# Nanobody design against RimM

The target is RimM, a bacterial protein that assists maturation of the small ribosomal subunit. The site lies in the C-terminal part of its sequence, where hydrophobic side chains mix with acidic and basic ones.

Target sequence: MEKDMEKLRLGKVTAAVGLKGELRVYPYTDYKEKFEEIDYVLIDERRFPIEKVRYMKDMAVLKLSGIDDRTGAEGYKGKELFIFRKDAPPLPEDTYYVKYLIGLDVLDEEGKRVGRLKEVMLYEAHDIYMIEPDDGEKPFPVPAVEEFIKEVDLEKKVIIVRLIEGLREL

Starting nanobody, 117 residues: EVQLVESGGGLVQPGGSLRLSCAASGGTLNDGIGGWFRQAPGKEREFVAAIMSLIGRTAYADSVKGRFTISADNSKNTAYLQMNSLKPEDTAVYYCAKANGDDGYDWGQGTLVTVSS

Co-folded model of the target and the binder:
Amino acid sequence: MEKDMEKLRLGKVTAAVGLKGELRVYPYTDYKEKFEEIDYVLIDERRFPIEKVRYMKDMAVLKLSGIDDRTGAEGYKGKELFIFRKDAPPLPEDTYYVKYLIGLDVLDEEGKRVGRLKEVMLYEAHDIYMIEPDDGEKPFPVPAVEEFIKEVDLEKKVIIVRLIEGLREL
Amino acid sequence: EVQLVESGGGLVQPGGSLRLSCAASGGTLNDGIGGWFRQAPGKEREFVAAIMSLIGRTAYADSVKGRFTISADNSKNTAYLQMNSLKPEDTAVYYCAKANGDDGYDWGQGTLVTVSS
Repeated sequence: MEKDMEKLRLGKVTAAVGLKGELRVYPYTDYKEKFEEIDYVLIDERRFPIEKVRYMKDMAVLKLSGIDDRTGAEGYKGKELFIFRKDAPPLPEDTYYVKYLIGLDVLDEEGKRVGRLKEVMLYEAHDIYMIEPDDGEKPFPVPAVEEFIKEVDLEKKVIIVRLIEGLREL
Repeated sequence: EVQLVESGGGLVQPGGSLRLSCAASGGTLNDGIGGWFRQAPGKEREFVAAIMSLIGRTAYADSVKGRFTISADNSKNTAYLQMNSLKPEDTAVYYCAKANGDDGYDWGQGTLVTVSS
């Protein structure tokens, strides 16, 4: 019962865009096309159907039903967007919400703790996981591809990565 | 599986320079980490340099820092190793490598560099 009403956090409104009520949204998923696959968002527990979606670099721009001018759109700056879990289509394989990845423990393939996931950098070719090592050295990049990300376990809050020579110095 | 072909090895005097090339086919160098390793006679293969060209980051073994420069030309799917101020200790077979999902690397055939008077 409570699981049926679970909400997934989709992003945060950063600005009003244009004169026709569009909202610029920072997405909380590494699957940027998510907004094209859902029918509505929740803001402050209200349902807003999505009329149009477009993209600006790493941001989404949404036109929502009922928000039709800049003044109305400005009132939503800083608000978070949600959807009920039951209405969210599944993410593509090996795609995750960034918020659930940040702070995960990072282990090597032998189970030795390396550090924690500090940041996910979103690129068209593939994402980059920035690992903050426990030893105080600078964060280092790991390509978010099968060659390097061997396991992501959100229940155990662990990411297993392949460490190759030179990786920590990149 | 990417195929890697090294070229540019040869005989050079101490203090000289060489530029090694690694042409890739059957895959791209840009979607991960490329690198160079070397193996001197009687020794184990050792790391020389790595590049993550997507974000422009490089790393080097201490023994070659300041003398060697790794780079990539993604339009030619080719990696390079510029080797300057060469020493007899740099004599080795140099291997281009790309990390793969089988806990190893795809390796080239190697190119011999000999630094000798």

Each chain is numbered sequentially, without an antibody numbering scheme. All structures and binding effects described here are computed, not measured. Each variant is built on the baseline, the best design so far, and compared with it.

## CDR2 and the target's C-terminal end

Glutamate in place of the nanobody's Ala59 is computed to be strongly unfavorable. The alanine rests against the target's Gly166, Glu169 and Leu170, whereas the variant yields no reliable binding arrangement. A longer, acidic side chain probably crowds this spot and repels Glu169. Alanine stays.

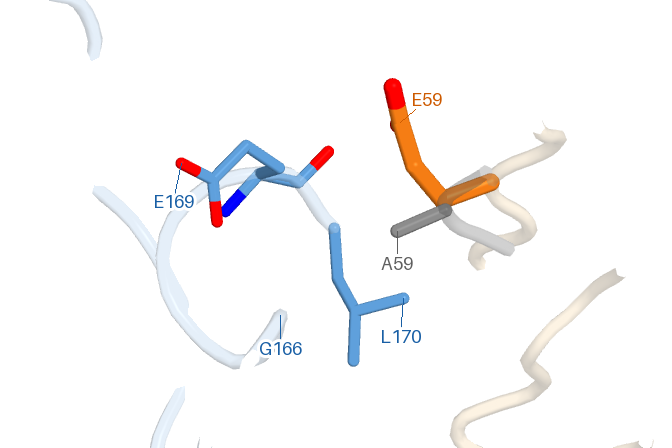
Glutamate in place of Ala59 near the target's Gly166, Glu169 and Leu170, with the old side chain gray, the new one orange and target residues blue. These views use one predicted model apiece and draw its polar contacts as dashes; the text follows the consensus of the predictions, so the two can differ.

With tryptophan in place of the nanobody's Ala50, predicted affinity rises. Alanine only grazes the target's Leu170, while tryptophan lies against Ile164 and Gly166 and hydrogen-bonds to the backbone of Glu165. The nanobody's Ile55 also gains contact with the target's Ile128. The indole seems suited to this space, offering both a broad nonpolar face and a hydrogen-bond donor. Trp50 joins the baseline.

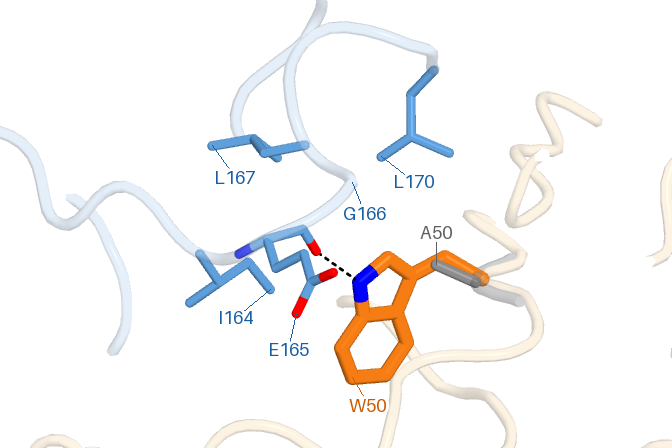
Tryptophan in place of Ala50, with target residues Ile164 to Leu167 and Leu170.

## CDR loops along the target's central stretch

Threonine in place of the nanobody's Asp31, together with proline in place of Gly101, is expected to enhance affinity. Asp31 has only marginal contact with the target's His126, but threonine packs against it, and neighboring Gly32 gains a backbone hydrogen bond to the same histidine. Gly101 merely brushes the target's Glu147 and Lys150; proline sits against Glu146 and Glu147, with a backbone hydrogen bond to Lys150. The nanobody's Met52 loses contact with the target's Val142.

Proline may stiffen CDR3 in a useful shape, and threonine removes a negative charge facing an acidic target, but their contributions cannot be separated. Both are carried forward.

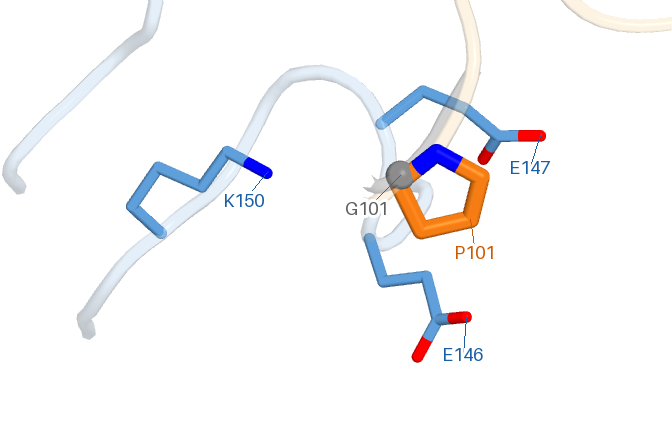
Proline in place of Gly101, with the target's Glu146, Glu147 and Lys150.

A variant with leucine in place of the nanobody's Met52 and arginine in place of Asp102 ranks about level with the baseline. Leucine keeps methionine's contacts with the target's Pro141 and Pro143 and adds Ile128, so either nonpolar side chain appears to fit. Neither residue at position 102 engages the target consistently. The pair is not adopted.

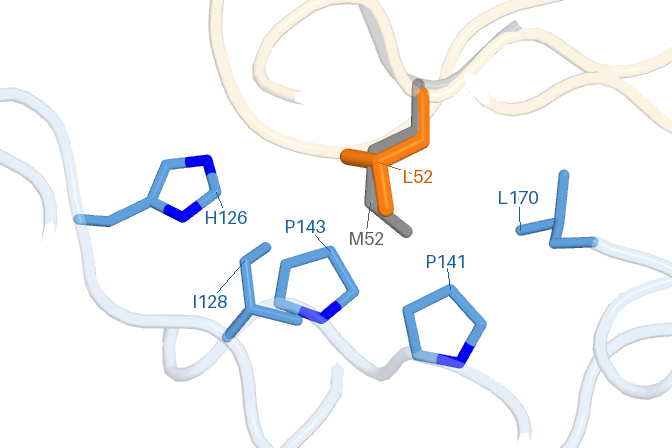
Leucine in place of Met52, with the target's His126, Ile128, Pro141, Pro143 and Leu170.

## Around the target's Phe148 and Ile164

Proline in place of the nanobody's Ala99 has a strongly negative predicted effect. Alanine lies against the target's Phe148, and with proline the complex cannot be modelled with confidence. Proline removes a backbone NH and restricts backbone angles, which may distort the start of CDR3. The baseline keeps Ala99.

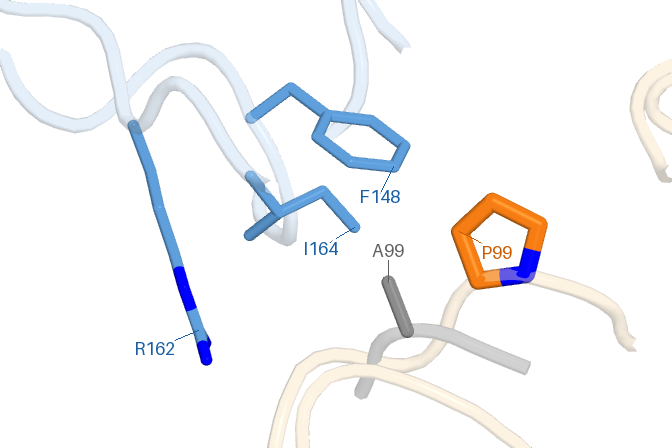
Proline in place of Ala99, with the target's Phe148, Arg162 and Ile164.

Predicted affinity falls sharply with leucine in place of the nanobody's Ile33. Isoleucine nestles among the target's Pro143, Phe148 and Leu170, but the leucine variant has no dependable placement. The two side chains are equal in size and similarly hydrophobic, so shape is the likely issue: isoleucine branches one carbon closer to the backbone. Ile33 is retained.

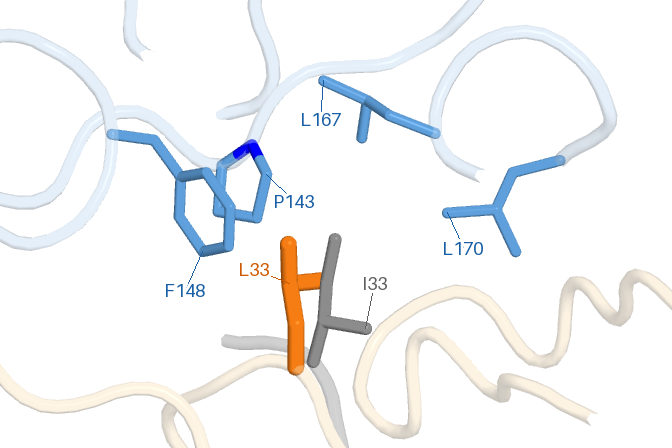
Leucine in place of Ile33, overlaid on the baseline's pose, with the target's Pro143, Phe148, Leu167 and Leu170.

Threonine in place of the nanobody's Tyr105 ranks worse. The tyrosine only skims the target's Arg162 and Ile164, and threonine makes no lasting contact. The larger losses are elsewhere in CDR3: Asn100 gives up its backbone hydrogen bond to Arg162, and Pro101 loses both its packing on Glu146 and its bond to Lys150. The aromatic ring may therefore help hold the loop in position, and it stays.

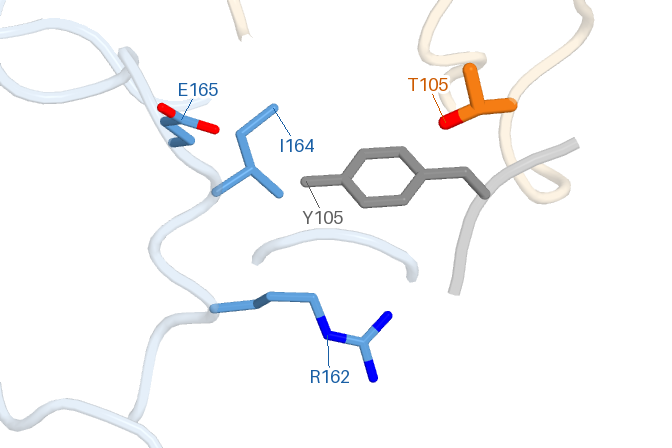
Threonine in place of Tyr105, with the target's Arg162, Ile164 and Glu165.

## CDR2 and CDR3 contacts across the site

Combining glutamate in place of the nanobody's Ala59 with leucine in place of Pro101 is expected to reduce affinity greatly. In the baseline, Ala59 contacts the target's Glu169 and Leu170, while Pro101 meets Glu146, Glu147 and Lys150. No trustworthy complex emerges for the variant. Glu59 alone had the same effect on the starting design and could account for this result, so little is learned about leucine. Both mutations are dropped.

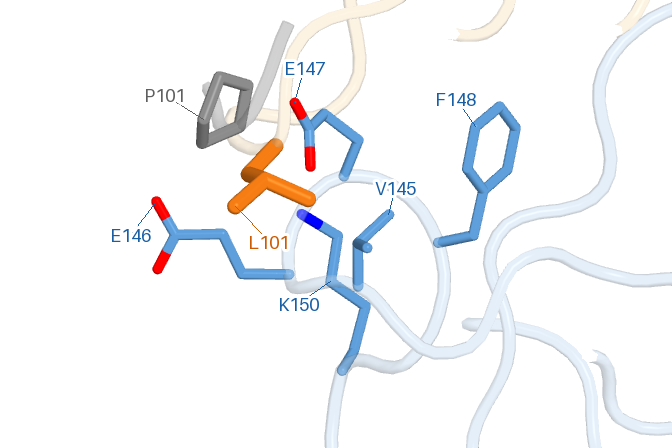
Leucine in place of Pro101, overlaid on the baseline's pose, with target residues Val145 to Phe148 and Lys150.

The variant with threonine in place of the nanobody's Leu54 and tyrosine in place of Arg57 ranks far worse. Leucine spans the target's Tyr123, Ala125, His126 and Ile128; the smaller threonine keeps only Tyr123 and His126, though it hydrogen-bonds to the latter. Tyrosine rests on the target's Pro141 and Leu170 but lacks arginine's hydrogen bond to the Leu170 backbone. The nanobody's Ile33 and Ala59 also lose contact with Leu170, with Ala59 now meeting Gly166. Reduced nonpolar coverage and a looser hold on Leu170 may both contribute. Neither mutation is kept.

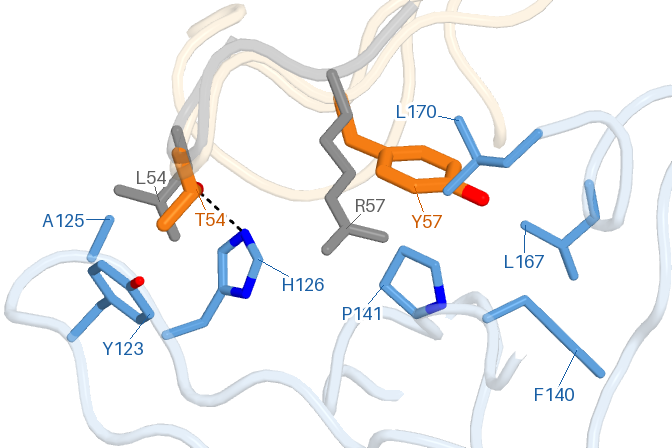
Threonine in place of Leu54 and tyrosine in place of Arg57, with target residues including Tyr123, Ala125, His126, Pro141 and Leu170.

On its own, arginine in place of the nanobody's Asp102 is computed to be roughly neutral. Neither side chain has a stable contact with the target, which probably explains why even a charge reversal matters so little. Aspartate remains.

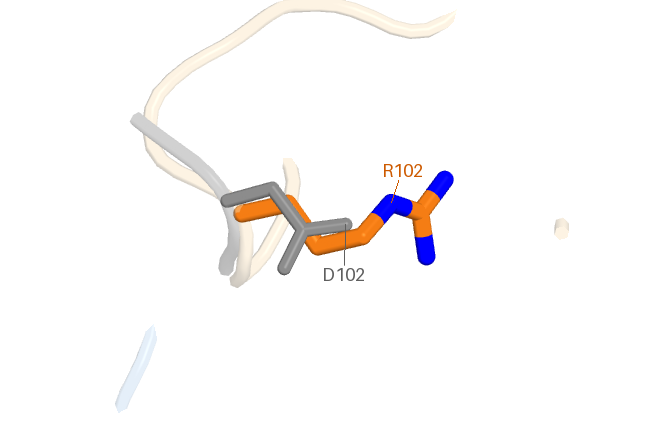
Arginine in place of Asp102, with no target residue near enough to draw.

For asparagine in place of both Gly32 and Asp103 in the nanobody, the predicted effect is strongly negative. In the baseline, the backbone of Gly32 hydrogen-bonds to the target's His126. Asp103, although near the like-charged Glu109, forms a salt bridge with the target's Lys150 and a backbone hydrogen bond to Arg162. The variant's position on the target is unresolved. Neutral asparagine cannot make that salt bridge, and a side chain at position 32 may disturb CDR1; either could be responsible. The baseline is unchanged.

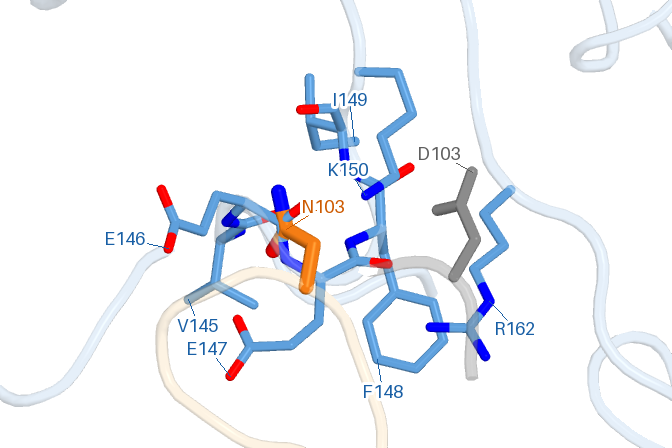
Asparagine in place of Asp103, overlaid on the baseline's pose, with target residues Val145 to Lys150 and Arg162.

## Facing the target's Leu170 and Arg162

Predicted affinity falls steeply when the nanobody carries serine in place of both Arg57 and Asn100. Arg57 lies against the target's Leu170 and hydrogen-bonds to its backbone, while Asn100 bonds through its own backbone to Arg162. The variant has no convincing bound structure. Serine is probably too short to take over arginine's role, although an effect of Ser100 on CDR3 cannot be excluded. Both original residues stay.

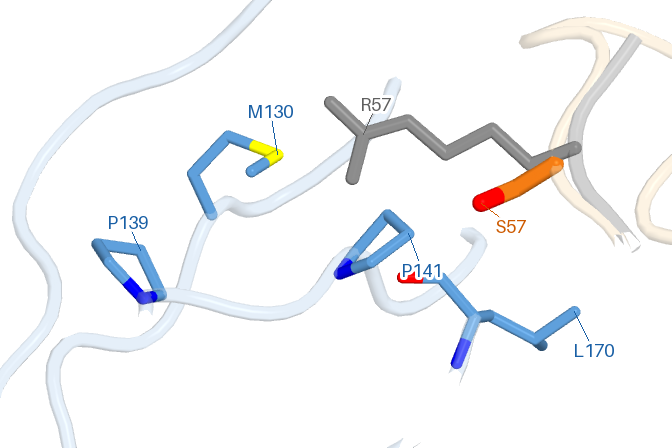
Serine in place of Arg57, overlaid on the baseline's pose, with the target's Met130, Pro139, Pro141 and Leu170.

Glutamate in place of the nanobody's Arg57, paired with alanine in place of Thr58, is computed to be highly unfavorable. Thr58 has only slight contact with the target's Glu169 and Leu170, and the variant again cannot be placed reliably. Glutamate cannot donate arginine's hydrogen bond, and it brings negative charge toward the acidic end of the target chain. That is a plausible cause, though the mutations are not tested apart. Neither is adopted.

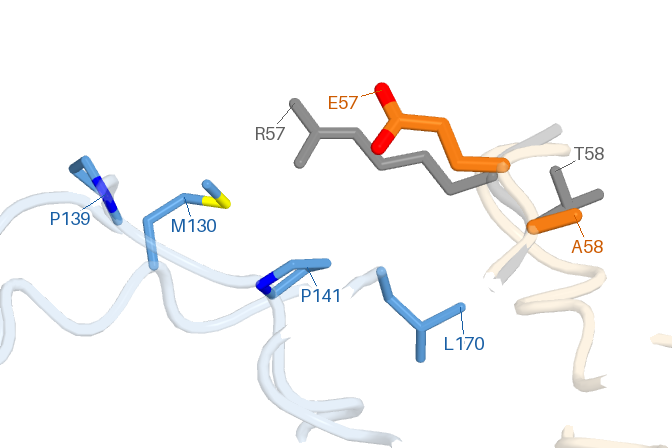
Glutamate in place of Arg57 and alanine in place of Thr58, overlaid on the baseline's pose, with the target's Met130, Pro139, Pro141 and Leu170.

Tyrosine in place of the nanobody's Arg57, with arginine in place of Asn100, is expected to reduce affinity. Position 100 keeps its backbone bond to the target's Arg162, and the nanobody's Asp103 gains packing there. Tyrosine, however, meets Pro141 and gives up both of arginine's interactions with Leu170. The nanobody's Ile33 also loses Leu170, Leu54 loses Ala125, and Ala59 trades Glu169 for Gly166. Both tyrosine variants thus loosen the contacts around Leu170, suggesting that the ring is a poor substitute for arginine. The baseline stands.

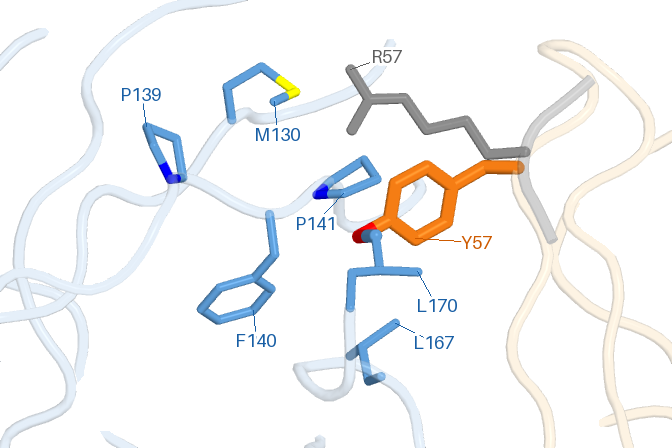
Tyrosine in place of Arg57, with the target's Met130, Pro139 to Pro141, Leu167 and Leu170.

## Loop margins and the target's Pro141 patch

Serine in place of the nanobody's Thr28 leaves predicted affinity essentially unchanged. Neither residue in this part of CDR1 makes sustained contact with the target, so the lost methyl group appears unimportant. Threonine is kept.

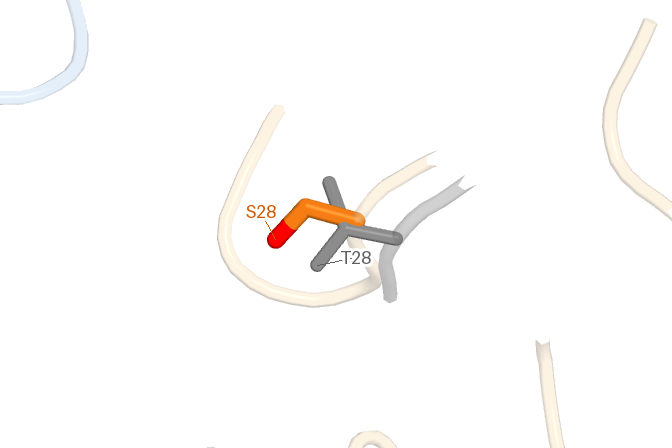
Serine in place of Thr28, with no target residue near enough to draw.

Threonine in place of the nanobody's Gly34, together with leucine in place of Met52, ranks better. As before, leucine adds the target's Ile128 to the contacts with Pro141 and Pro143. Position 34 has no persistent target contact with either residue. Since Leu52 brought no gain when paired with Arg102, the contacts alone do not explain the improvement. Threonine may steady the backbone beside Ile33 or act jointly with leucine, but it is not tested alone. Both mutations enter the baseline.

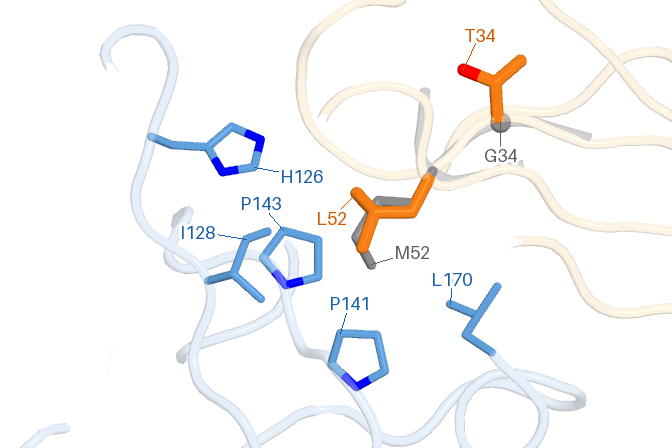
Threonine in place of Gly34 and leucine in place of Met52, with the target's His126, Ile128, Pro141, Pro143 and Leu170.

On this updated baseline, arginine in place of the nanobody's Asp102 again has little predicted effect. Position 102 still makes no consistent contact with the target. The nanobody's Tyr105 gains packing against the target's Ile164 without an evident benefit, and the mutation is not kept.

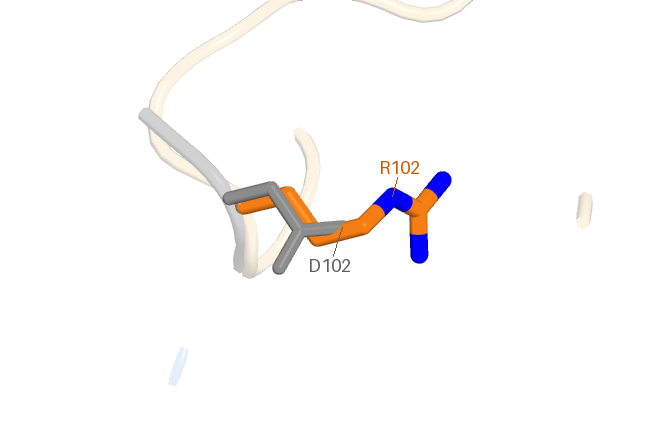
Arginine in place of Asp102 on the updated baseline, with no target residue within drawing range.

## The resulting design

The best design carries Thr31, Thr34, Trp50, Leu52 and Pro101. It ranks far better than the starting nanobody, and its interface is predicted with confidence.

Final sequence: EVQLVESGGGLVQPGGSLRLSCAASGGTLNTGITGWFRQAPGKEREFVAWILSLIGRTAYADSVKGRFTISADNSKNTAYLQMNSLKPEDTAVYYCAKANPDDGYDWGQGTLVTVSS

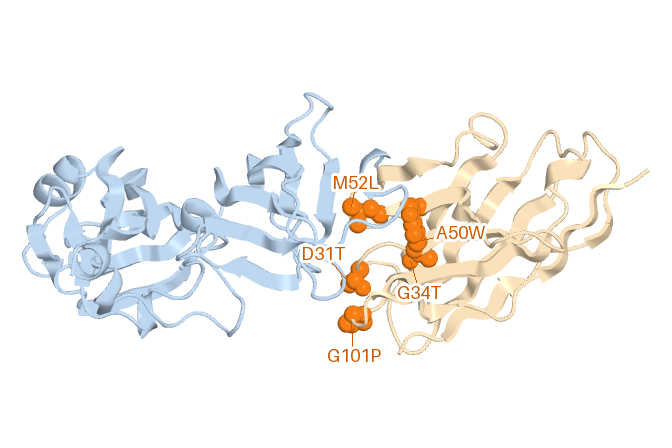
The whole final complex, with the target pale blue, the nanobody pale orange and side chains that differ from the start as orange spheres.

## What the predictions favor

The predictions favor closely fitted nonpolar side chains at the center of the interface. The nanobody's Ile33 sits among the target's Pro143, Phe148 and Leu170, while Leu52, Leu54 and Ile55 cover the surface from Tyr123 and Ile128 to Pro143. A large aromatic at position 50 suits the target's Ile164 to Gly166, alongside framework Phe47. Alanine suits positions 59 and 99.

Around this center, they favor keeping the polar links. Arg57 bonds to the target's Leu170 backbone, Gly32 to His126, Asp103 to Lys150, and the CDR3 backbone to Arg162 and Lys150. Tyr105 appears to support that loop. Thr31 with Pro101, and Thr34 with Leu52, are favored as pairs, while positions 28 and 102 tolerate the changes tried.

The clearest things to avoid are glutamate at 59, leucine at 33, proline at 99 and threonine at 105. Every variant that replaces Arg57 also ranks worse, though each carries a second mutation.